Interviewer: How does a helical binder grip a site made mostly of loops, where charged groups and exposed backbone sit beside aromatic rings? Polar groups that give up water need new partners, while rings need a surface that fits. The target is a non-heme iron oxygenase ferredoxin subunit from Nitrososphaerota.

Its sequence is: MGKIFAGSASDFPEGSINQVTLDGRDIAIVNINGKYYAVDDTCTHAGASLAEGKIDGDNLVCGWHGAEFDCTTGKLAKFPAPIRDLTPYTIHEEDGNIYVEVL

The starting minibinder, 94 residues long, is: SEEVERAFERLLEDLSKLSEESSPAEARAAHRRFWRVLHENLTEEQKALDDEHSLDFQSLQDRFIEHALKNKEKARDVLERMRRLLIRMGVLEQ

In silico complex, binder last:
């Protein structure tokens, strides 16, 4: 299947947003209260890295224009214009390692 | 501003160095480097115009990334359209 190793769980501590590039895709790995989520790292407005932003509840907050995306679904949560949602990805945690399903 | 003008010229240079052997991440990085400079140099009035044109900039980003590795002529056309929009915003000079 299309499961790709993203790193050790220790690379993604609680409260963090970390960018990885898997199979040519920039993906943000988010750890909220010990649960891992994965969405596109590239903000759909102008391409800021969401990993350089911050977390507010379940939302990723883009550091440039403040667009907020729900990290659990990828959906745009807050922005004055209806810019495109992020693509979410399935995370697998196995034996202390994090994998992302792409495709 | 002069910083944004120089950054736009660098983006054109970066495009010229991309090829089909480059990765999409390299094209995204080139676009992001320009936009980081742009973001750092907007006045409050220009930030409001940036928000107003959010869907235009989203489309321009998508089209640039779509073409940057495989059709430099179209990618350059996309950047020229972005330039015209930035000129209307007063960020770049004609």
């Amino acid at each position: 299947m299309g499961k790709i190793f993203a790193g050790s769980a220790s690379d993604f501590p609680e409260g963090s947003i970390n960018q990885v590039t898997l199979d040519g895709r920039d993906i943000a790995i988010v750890n909220i209260n010990g649960k891992y989520y994965a969405v596109d790292d590239t903000c759909t407005h102008a391409g800021a890295s969401l990993a350089e932003g911050k977390i507010d509840g379940d939302n990723l907050v883009c550091g440039w224009h403040g667009a907020e995306f729900d990290c659990t679904t990828g959906k745009l949560a807050k922005f004055p214009a209806p810019i495109r949602d992020l693509t979410p990805y399935t995370i697998h945690e196995e034996d202390g390692n994090i994998y992302v399903e792409v495709l | 501003s002069e910083e944004v003008e120089r950054a736009f010229e660098r983006l054109l240079e970066d495009l010229s160095k991309l090829s089909e052997e480059s990765s999409p991440a390299e094209a995204r990085a080139a676009h992001r480097r320009f936009w980081r400079v742009l973001h750092e140099n907007l006045t409050e009035e220009q930030k409001a115009l940036d928000d107003e044109h959010s869907l235009d900039f989203q489309s321009l980003q998508d089209r640039f990334i779509e073409h940057a590795l495989k059709n430099k002529e179209k990618a350059r056309d996309v950047l020229e359209r972005m330039r015209r929009l930035l000129i209307r915003m007063g960020v770049l000079e004609q």

Designer: The binder meets the site with its second and third helices. Every binding verdict here is computed from predicted structures, and neither is measured. Each mutant is compared with the parent, the best design so far.

Interviewer: Evaluate the effect of the binder mutation A25->S on affinity.

Designer: Predicted affinity increases. On helix 2, alanine only grazes target T21, G24 and D26. Serine adds a hydroxyl that hydrogen-bonds to D26, which probably outweighs the lost packing of binder S54 against target F79. S25 is carried forward.

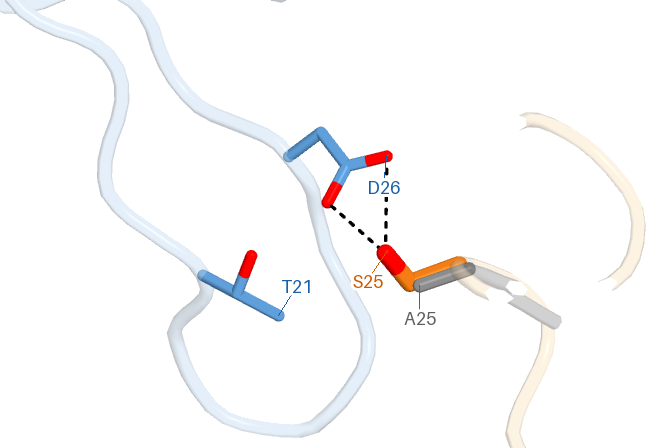
Binder A25->S beside target T21 and D26, with the old side chain gray, the new one orange and target residues blue. The close-ups each come from a single predicted structure, whose polar contacts are dashed; only those that persist from model to model count as bonds in the text.

Interviewer: Does binding survive S25->Y intact?

Designer: No, it is predicted to weaken sharply. The parent's serine bonds to target D26, whereas this mutant cannot be placed reliably on the target. The ring may be too large for the space.

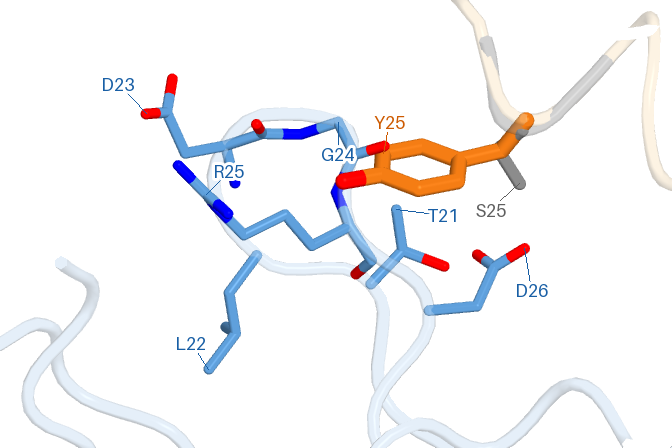
Binder S25->Y, overlaid on the parent's pose, with target T21 through D26.

Interviewer: Describe the predicted consequence of Q61->N.

Designer: Decline. This helix 3 glutamine rests against target A46 and hydrogen-bonds to the backbone of target G47. Asparagine, one carbon shorter, bonds to the target's H45 backbone instead. Binder R28 also loses contact with target T42, and binder Q58 with target T44 and H45, so reach seems to matter.

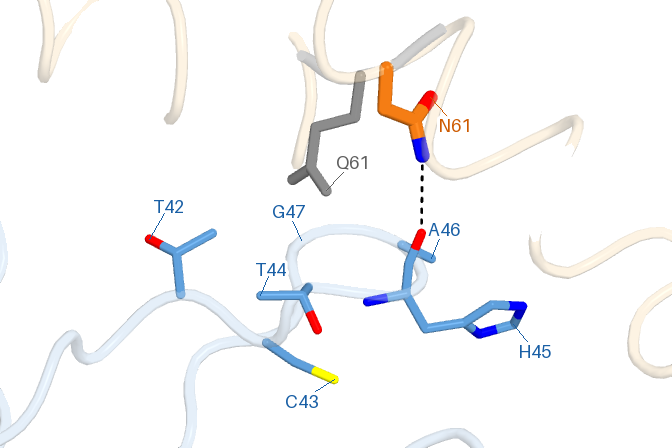
Binder Q61->N beside the target loop from T42 to G47.

Interviewer: Compared with the parent, does S54->I improve binding?

Designer: No, modelled binding is on a par. On helix 3, serine's hydrogen bond to target H45 gives way to packing against target H45, F79 and A81, and binder Q61 gains a bond to the H45 backbone. The trade appears even, and serine stays.

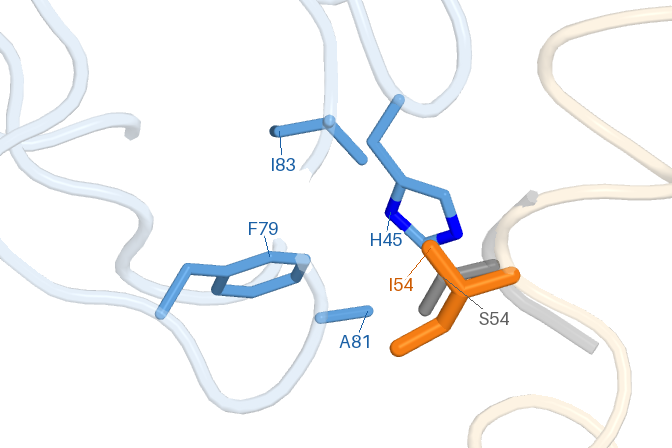
Binder S54->I with target H45, F79, A81 and I83.

Interviewer: Tell me whether R32->H improves affinity.

Designer: No, predicted affinity drops steeply. From helix 2, arginine hydrogen-bonds to the target's T42 and G47 backbone and lies against its S49 and W64. With histidine, no dependable binding arrangement emerges. A short, mostly neutral ring probably cannot span those partners.

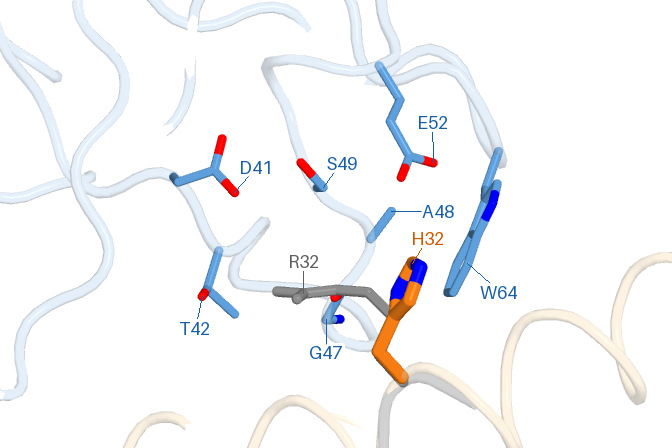
Binder R32->H, overlaid on the parent's pose, near target T42, G47, S49 and W64.

Interviewer: Would S54->A be preferred over the parent?

Designer: Yes, it is expected to bind better. Alanine gives up the hydrogen bond to target H45 and nestles against that residue and target F79. A small nonpolar group may suit these rings better than a hydroxyl, which is costly to strip of water. A54 joins the parent.

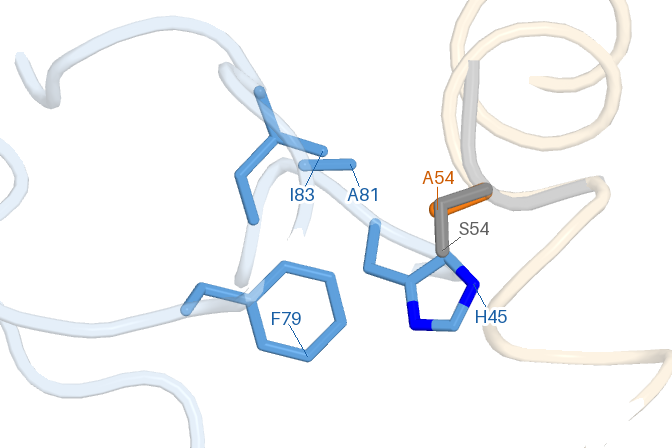
Binder S54->A with target H45, F79, A81 and I83.

Interviewer: What effect does F57->N have on affinity?

Designer: Computed affinity decreases greatly. Either side chain on helix 3 only brushes target H45, but binder D50 loses a hydrogen bond to H45, and binder Q61 its packing against target A46. Phenylalanine may help hold the binder's contact residues in position.

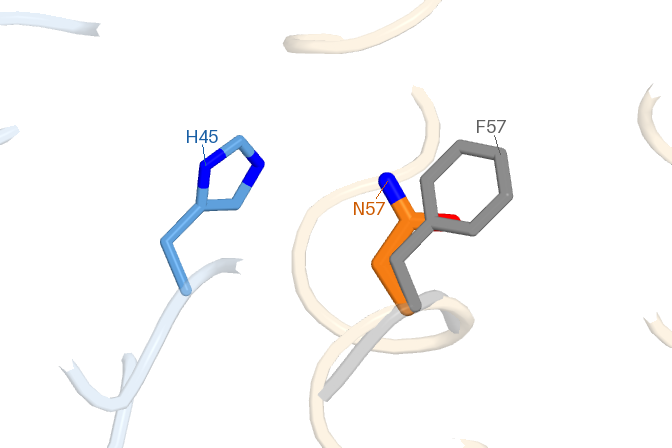
Binder F57->N near target H45.

Interviewer: Does binding hold up with R36->Q?

Designer: No, it weakens in the prediction. This helix 2 position still leans on target W64, but neutral glutamine cannot keep arginine's salt bridge to target E52. The lost charge pair is the likely cost.

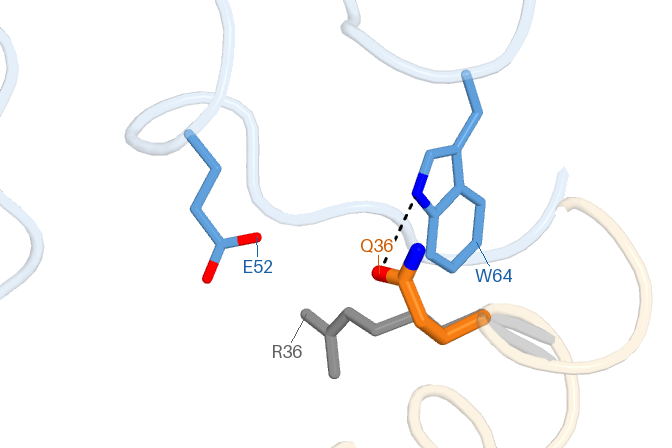
Binder R36->Q with target E52 and W64.

Interviewer: Give me a verdict on the modelled result of P24->Y.

Designer: Decline. Both proline and tyrosine, early in helix 2, merely skim target G24, so the contacts do not explain it.

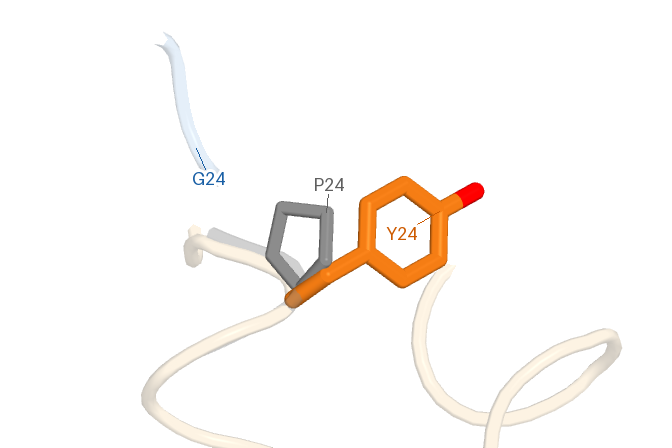
Binder P24->Y near target G24.

Interviewer: Against the parent, does W35->G improve binding?

Designer: Yes, predicted binding improves. Tryptophan on helix 2 presses against target A46 and W64, while glycine hardly reaches W64. Lost contact does not explain a gain, though removing the bulky ring might let neighbors settle closer. G35 is kept.

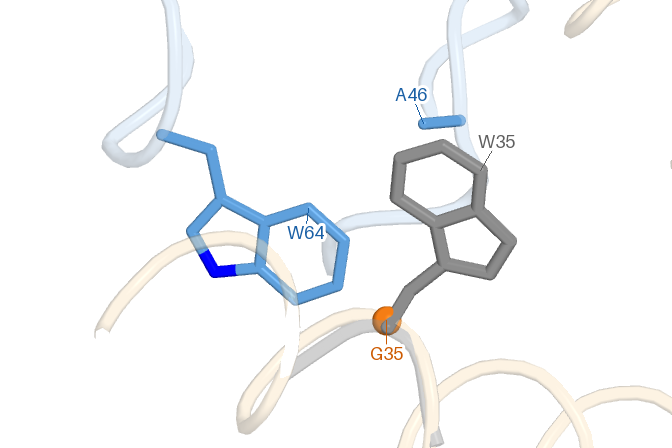
Binder W35->G with target A46 and W64.

Interviewer: Does D51->L raise affinity?

Designer: Yes, computed affinity improves. Aspartate on helix 3 makes only glancing contact with target H65, F79, P80 and A81. Leucine sits against F79, and that nonpolar ring plausibly prefers a hydrocarbon neighbor to a charge. L51 is carried forward.

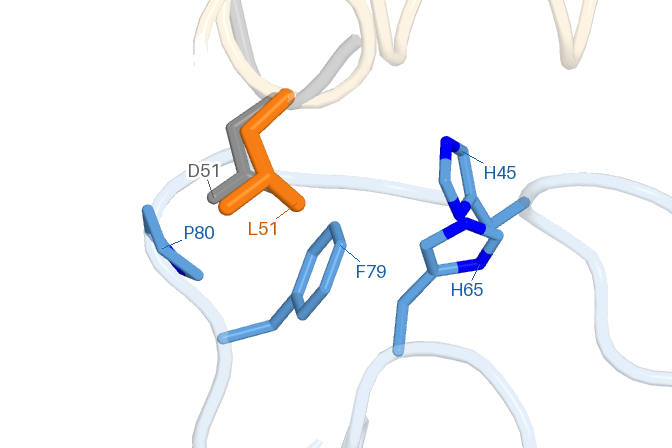
Binder D51->L with target H45, H65, F79 and P80.

Interviewer: Would Q58->V be preferred for engaging the target?

Designer: No, the parent is predicted to bind far better. Its helix 3 glutamine fits against target T44, I83 and R84 and hydrogen-bonds to the R84 backbone, while its own backbone bonds to that of target H45. Short, branched valine only packs against H45. Binder Q61 gains contact with target A46 but loses its bond to the target's C43 backbone, and binder D50 stops packing against target H65. Glutamine appears to anchor a wider network.

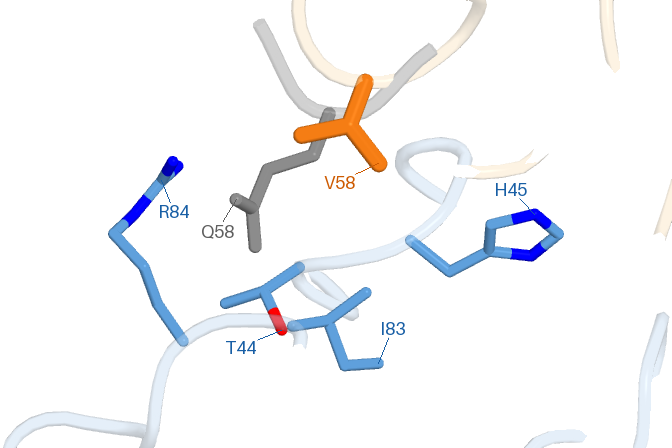
Binder Q58->V with target T44, H45, I83 and R84.

Interviewer: Evaluate R32->H in the current parent.

Designer: Predicted affinity decreases. Histidine keeps contact with target A48 and W64, but lacks arginine's hydrogen bonds to target T42 and G47 and its packing against target S49. Binder D50 also loses its bond to target H45, and binder Q58 its packing against target R84. The penalty is milder than before, but again suggests that arginine's reach and hydrogen bonding matter.

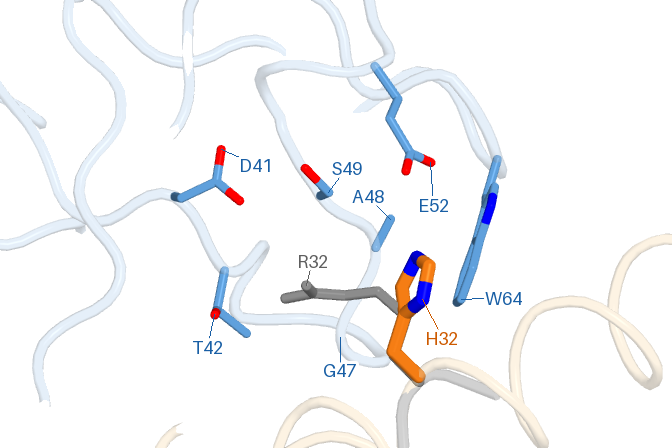
Binder R32->H with target T42, G47, A48, S49 and W64.

Interviewer: Does binding survive S16->G?

Designer: Yes, it is predicted to stay essentially intact. Neither residue at this helix 1 position makes lasting contact with the target. With no clear gain, the parent keeps serine.

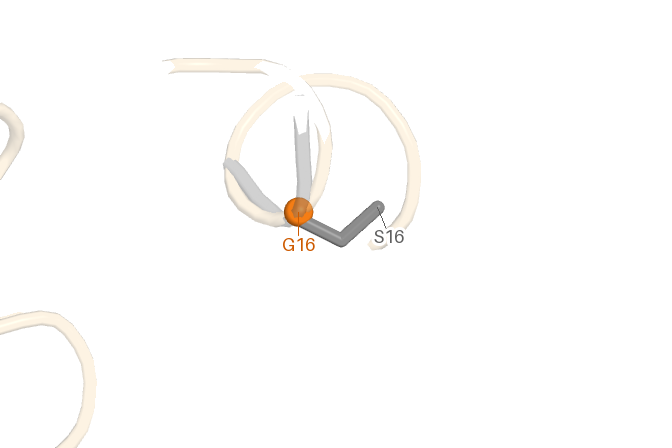
Binder S16->G, with no target residue near enough to draw.

Interviewer: Sum up the predicted consequence of A54->I.

Designer: A steep decline. In this parent, alanine lightly touches target H45, F79, A81 and I83. Isoleucine presses against target H45, F79, P80 and A81, but binder L51 loses target F79 and binder D50 its bond to H45. Binder L55 shifts from target P82 to A81, and binder Q61 gains target A46. Isoleucine matches serine in the earlier background, so its cost probably reflects both the loss of alanine and crowding in an interface that now includes L51.

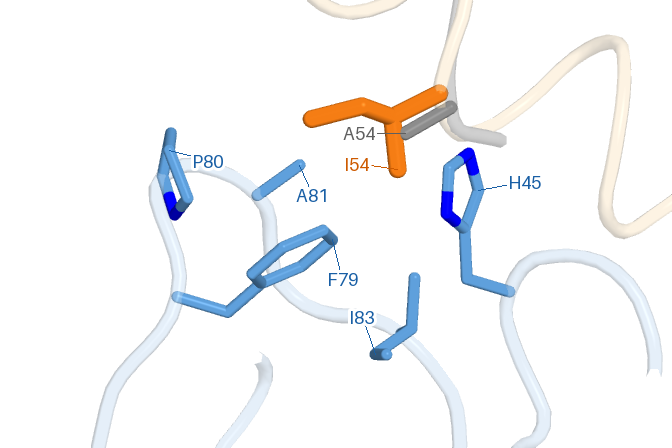
Binder A54->I with target H45, F79, P80, A81 and I83.

Interviewer: Compared with the parent, does D50->E bind better?

Designer: No, modelled binding is about level. Both acids on helix 3 touch and hydrogen-bond to target H65. Glutamate trades the bond to target H45 for packing, while binder L51 gains contact with H65 and binder Q58 loses packing against target R84. These shifts seem to cancel, and aspartate stays.

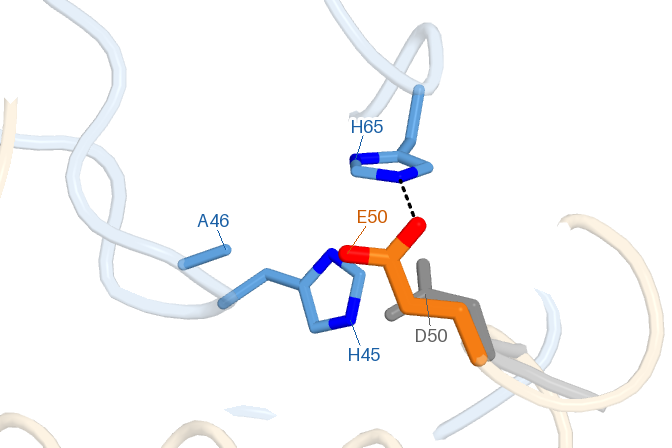
Binder D50->E with target H45, A46 and H65.

Interviewer: Which design ranks highest overall?

Designer: The one combining A25->S, W35->G, D51->L and S54->A. It is predicted to bind far better than the start, with a confidently modelled interface.

Its sequence is: SEEVERAFERLLEDLSKLSEESSPSEARAAHRRFGRVLHENLTEEQKALDLEHALDFQSLQDRFIEHALKNKEKARDVLERMRRLLIRMGVLEQ

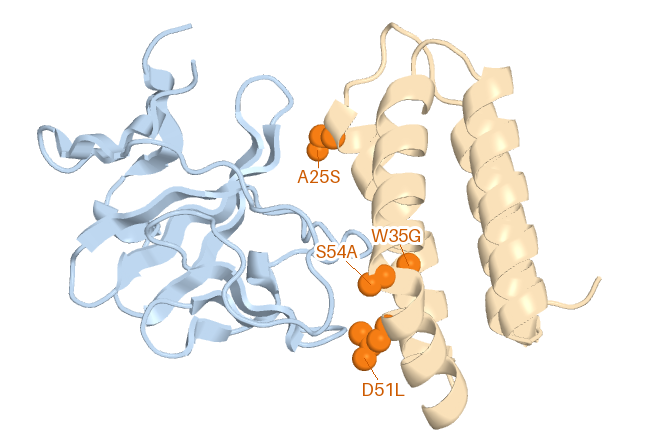
The final complex, with the target pale blue, the binder pale orange and side chains that differ from the start as orange spheres.

Interviewer: What does this target want from a binder?

Designer: On binder helix 2, the predictions favor long, positive side chains: R28 and R36 pair with target D26 and E52, and R32 bonds to target T42 and G47. A small hydroxyl at binder position 25 also engages D26, while binder R32, R36 and H39 gather around target W64.

On helix 3, they favor glutamines at 58 and 61 for the target's loop backbone, acids at 50 and 62 for its histidines and R84 respectively, and leucines at 51 and 55 for its nonpolar F79, P82 and I83. The case for binder R28, H39, L55 and D62 rests on contacts alone.

The predictions also favor glycine at binder position 35 and alanine at 54, along with keeping P24 and F57 despite their scant contact. They argue against a large ring at 25 or 35, losing the charge at 36, and shortening the side chains at 32, 58 or 61.